The YdhG-like domain-containing protein from Bacteroidota poses a problem of mixed chemistry. Its strands and loops place aromatic and aliphatic side chains beside hydroxyls, amides and positive charges, and a binder must make up for the water it displaces from each polar group.

Target sequence: MEIKLAISNYINNLPEPKKTEITRIHQAIIETIPTAQLWFLEGTNASGKVVTNPNIGYGNCTLQLAGGKTRAFYKIGLSANSTGISVYIMGIKDKNYLNNTYGNIIGKAKITGYCIKFNKLEAIDLNELIEAIKIEFYKKELNS

The starting template, a helical minibinder of 63 residues: DEFDEIYDALMDGKPDLAVSLFRRLISKLQKGGASEEDIKEAYDMFYEFVGLMRYLKEAEEEQ

All structures and outcomes here are computed, and none has been confirmed by experiment.

## Design 1

The F49D+L56F variant is predicted to bind worse than the template. In the template's third helix, F49 rests against target Y88, and L56 against target R71 and F73. The variant cannot be placed reliably. Burying a carboxylate at position 49 is a plausible cost, though the bulkier F56 may contribute.

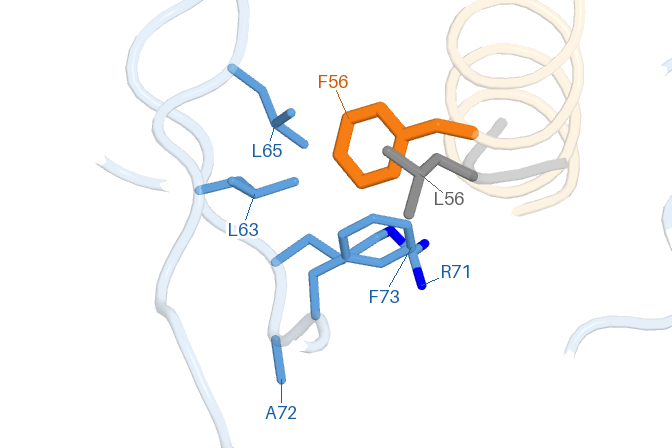
L56F beside target L63, L65, R71 and F73, with the old side chain gray, the new one orange and target residues blue. In every panel, a dashed line is a polar contact in that particular model; a bond that most other predictions lack is treated as absent in the text.

## Design 2

With F49M+R54E, engagement is expected to be greatly enhanced. Binder position 49 trades target Y88 for Y114, while position 54 stays against target V51. Binder Y7 gains target M90, and binder Y47 gains target V51 and T52. Flexible methionine may let the helices settle, and glutamate may suit a lysine-rich target, but their effects cannot be separated. This design becomes the template.

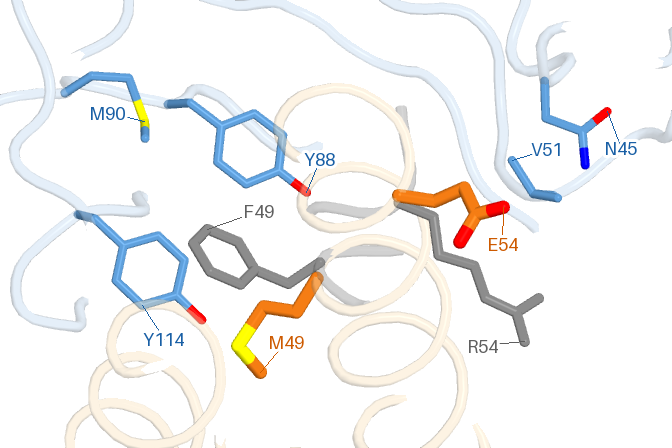
F49M+R54E with target N45, V51, Y88, M90 and Y114.

## Design 3

D44F+E48D+M49R is modelled as a severely compromised binder. In the template, D44 hydrogen-bonds to target S82 and T83, and E48 to target N53, S79, N81 and Y88. No dependable arrangement emerges for the variant. Each replacement is suspect: phenylalanine cannot make those bonds, aspartate has less reach, and arginine brings charge to a nonpolar contact.

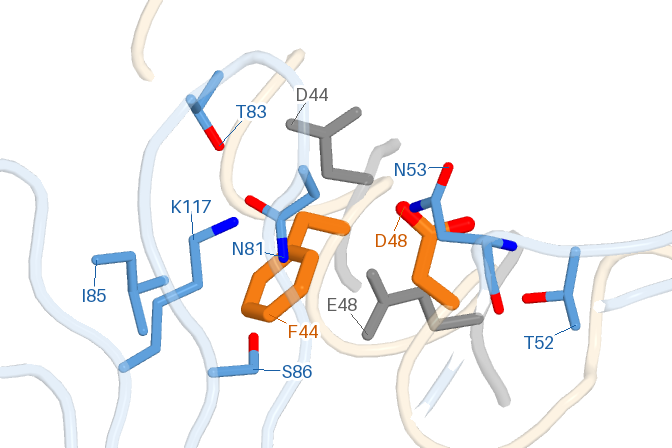
E48D+D44F laid onto the template's pose, near target N53, N81, T83 and S86.

## Design 4

Predicted binding is worse for Y7W+Y47A. Binder W7 retains target M90 and Y114, but A47 hardly reaches target V51 and T52 and loses the hydrogen bond to the T52 backbone. Removing the ring at position 47 is the likelier cause.

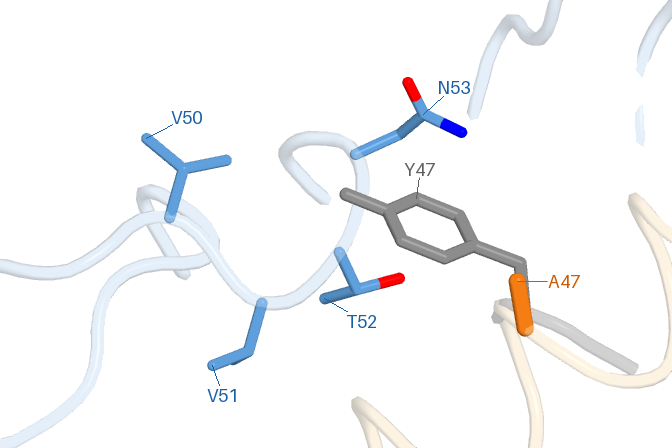
Y47A beside target V50, V51, T52 and N53.

## Design 5

If the binder takes on M49V+Y55L, its predicted engagement is enhanced. Binder V49 keeps the contact with target Y114. Binder L55 leaves target F73, keeps L41 and adds N45 and V51, while binder E54 gains a hydrogen bond to target N45. The smaller side chains may seat the helix better against this loop. Both are carried forward.

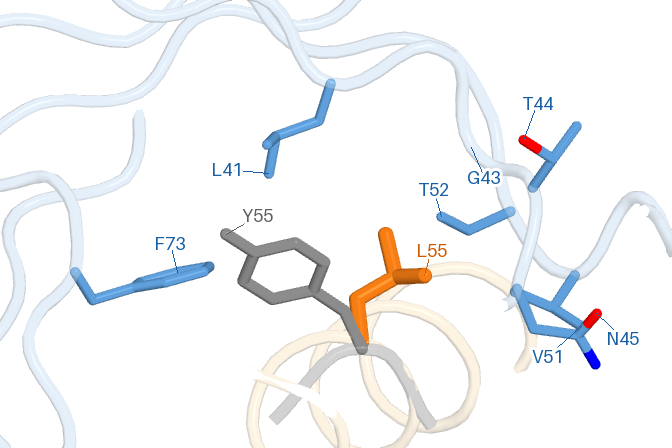
Y55L among target L41, N45, V51 and F73.

## Design 6

E37Q+L56I+A59G is modelled as an improved binder. Binder Q37 remains peripheral, I56 keeps leucine's contacts with target L63, L65, R71 and F73, and G59 loses a backbone hydrogen bond to R71. The gains lie nearby: the binder's L55 backbone now bonds to target R71, and binder E60 lies against target L65 and K69. The helix end may have adjusted its fit. All three replacements enter the template.

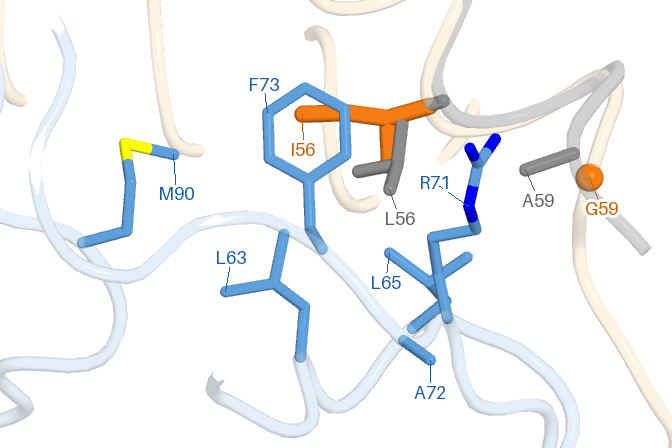
L56I+A59G with target L63, L65, R71 and F73.

## Design 7

The D8E+K40H+E60D variant is predicted to bind worse. Binder E8 loses the salt bridge to target K95, and D60 the one to target K69, although H40 adds a hydrogen bond to target S82. Both acids keep their charge, which suggests that side-chain length matters to these ion pairs.

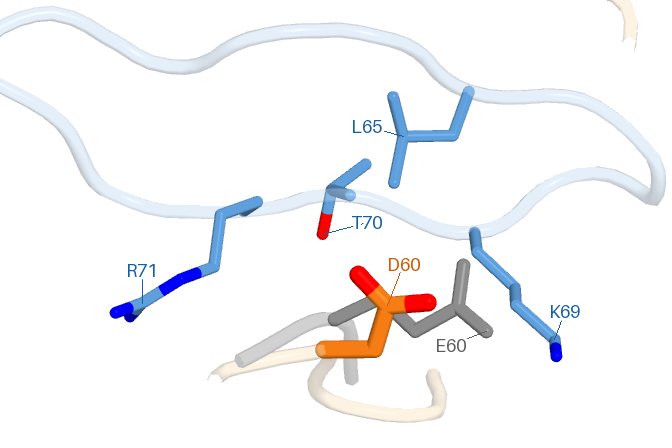
E60D near target L65, K69, T70 and R71.

## Design 8

With F3D+D44R, engagement is expected to be greatly impaired. Binder R44 still bonds to target S82 but loses the hydrogen bonds to T83. Binder D3 meets target T112, while D1 loses its salt bridge to target K110. A long cation probably fits poorly where a short acid accepted hydrogen bonds, though F3D may share the blame.

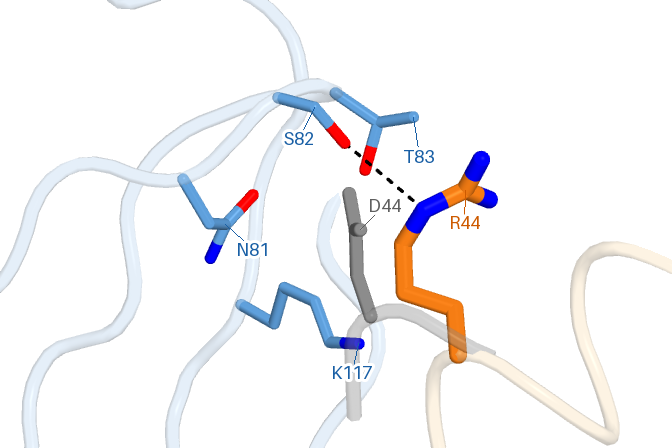
D44R beside target N81, S82, T83 and K117.

## Design 9

E41D+E62D is modelled as roughly equivalent to the template. Binder D41 gains hydrogen bonds to target T83 and N119, and D62 keeps the salt bridge to target K69, but binder E60 loses its own. Gains and losses may cancel, and the template stays unchanged.

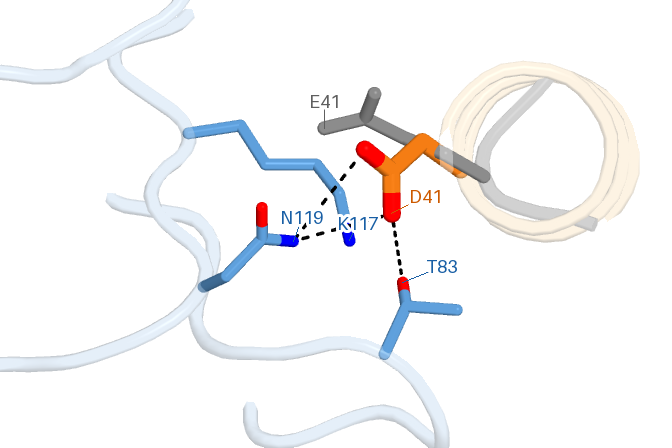
E41D with target T83, K117 and N119.

## Design 10

Predicted binding is worse for D8E+E60W. Binder E8 again fails to pair with target K95. Binder W60 finds no stable partner, and neither it nor E62 forms a salt bridge with target K69. The large ring apparently offers nothing in exchange for the lost ion pairs.

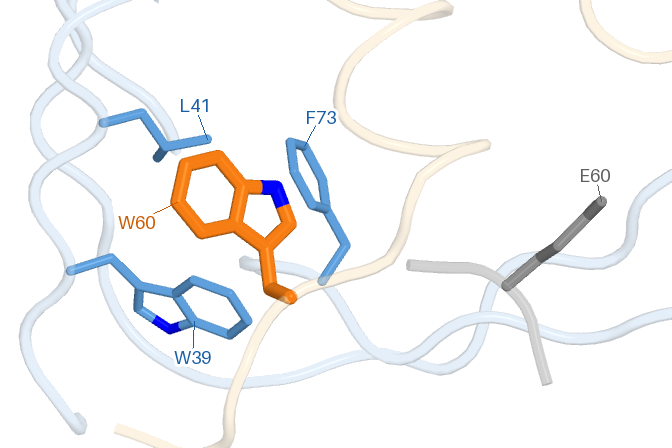
E60W with the old binder laid onto the new pose, showing target W39, L41 and F73.

## Design 11

If the binder takes on L55H+E60Q, its predicted engagement is impaired. Binder H55 leaves target G43, N45 and V51 for L41, T52, N55 and F73. Binder Q60 has glutamate's length without its charge, and gives up target L65 and K69 for R71. Either the shifted packing or the missing salt bridge could be responsible.

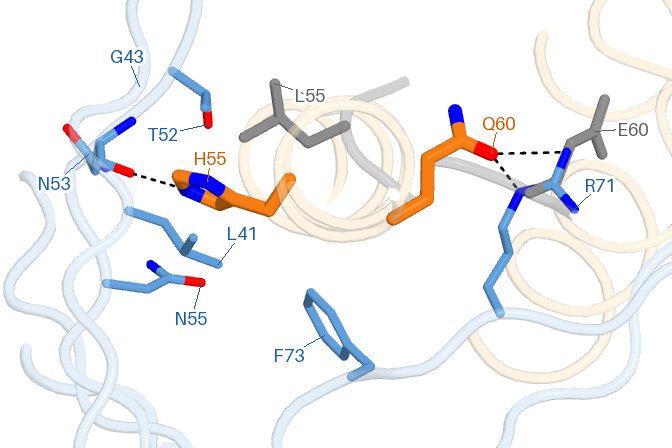
L55H+E60Q among target L41, T52, N55, R71 and F73.

## Design 12

E41D+E48R+G59R is modelled as a severely compromised binder, with no trustworthy placement. E41D is tolerated in design 9, so suspicion falls on the arginines. The template's E48 side chain bonds to target N53, N81, S86 and Y88, and arginine cannot take over as a hydrogen-bond acceptor.

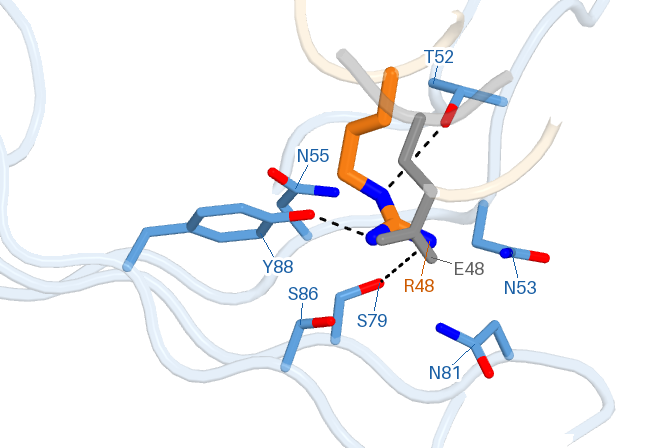
E48R amid target N53, S79, N81, S86 and Y88.

## Design 13

The Q37S+E60Y variant is predicted to bind worse. Binder position 37 has little contact to lose, whereas Y60 abandons target L65 and K69 and only grazes A72. Loss of the glutamate is the more plausible cause.

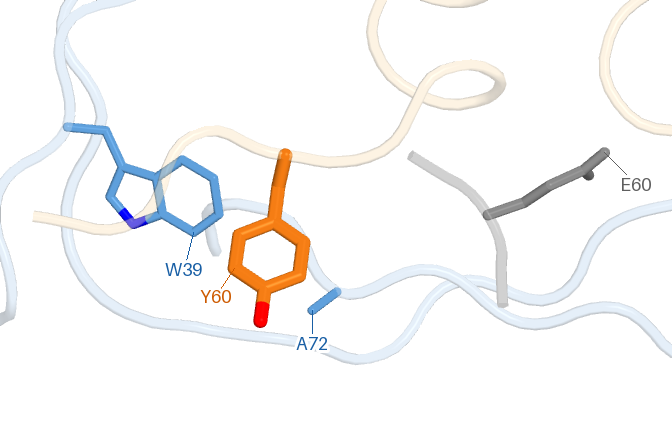
E60Y with the old binder laid onto the new pose, showing target W39 and A72.

## Design 14

With F3W+Q30K+E62D, engagement is expected to be greatly impaired. Binder W3 meets target T112, K30 makes no lasting contact, and D62 still pairs with target K69. Binder D1 and M45 both lose target K110, as in design 8, hinting that F3 helps position them. The contacts do not fully explain so large a drop.

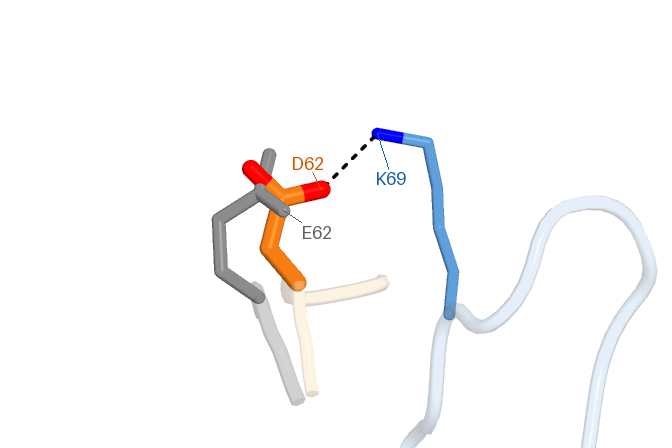
E62D beside target K69.

## Design 15

E48N+L55Y+Q63Y is modelled as a severely compromised binder. Binder N48 bonds to target T52 and N53 but no longer to N81, S86 or Y88, and binder Y63 loses a backbone bond to target G68. Binder Y55 makes new hydrogen bonds to the target backbone, which apparently cannot compensate.

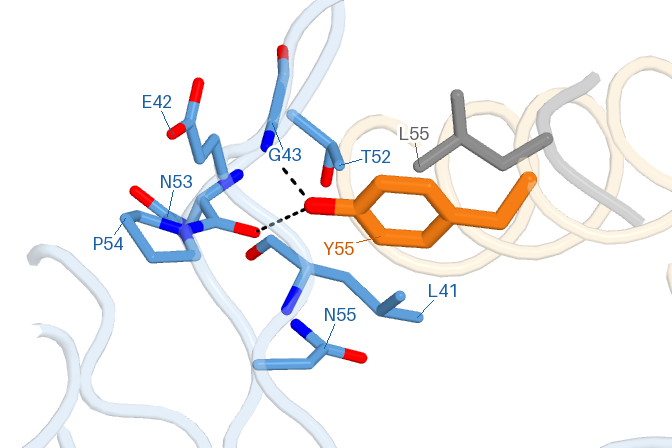
L55Y with target L41, G43, T52, N53 and N55.

## Design 16

Predicted binding is worse for D4N+Y47A+E62N. Binder N4 keeps the bond to the target's G113 backbone, but A47 loses target V51 and T52, and N62 loses the salt bridge to target K69. As in design 4, the missing tyrosine may contribute.

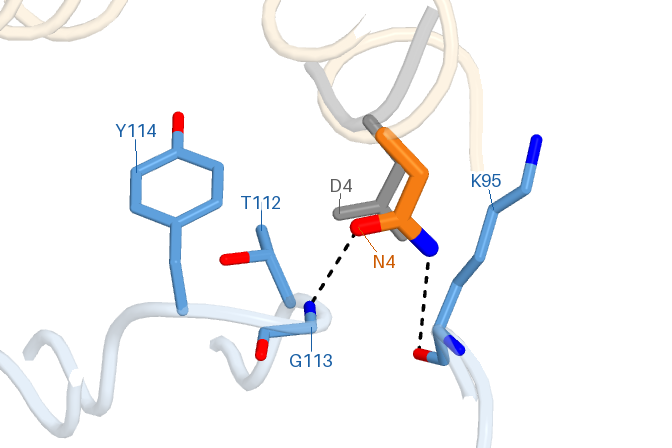
D4N near target K95, T112, G113 and Y114.

## What the target asks of a binder

The best design overall is design 6, which carries E37Q+F49V+R54E+Y55L+L56I+A59G and is predicted to bind far better than the start.

Its sequence: DEFDEIYDALMDGKPDLAVSLFRRLISKLQKGGASEQDIKEAYDMFYEVVGLMELIKEGEEEQ

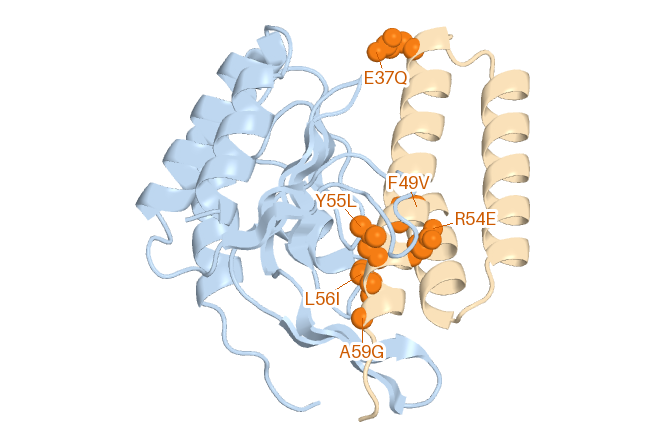
The final complex, with the target pale blue, the binder pale orange and side chains that differ from the start as orange spheres.

Because replacements come in groups, the preferences of single positions are inferences. The predictions favor an acidic center on the third helix: binder D44 for target S82 and T83, and binder E48 for target N53, N81, S86 and Y88. Around it they favor aliphatic side chains, with binder V49 on target Y114, L55 on target N45 and V51, and I56 on target L63, L65 and F73. Binder Y47 supplies a ring against target V51 and T52, and E54 a hydrogen bond to target N45.

At the edges, the predictions favor acids that meet lysines: binder D1 with target K110, D8 with target K95, and E60 and E62 with target K69. They argue against charge at binder position 49, rings at 55, alanine at 47 and the replacement of F3, D44 or E48. Even swapping aspartate and glutamate at positions 8, 48 or 60 accompanies weaker predicted binding.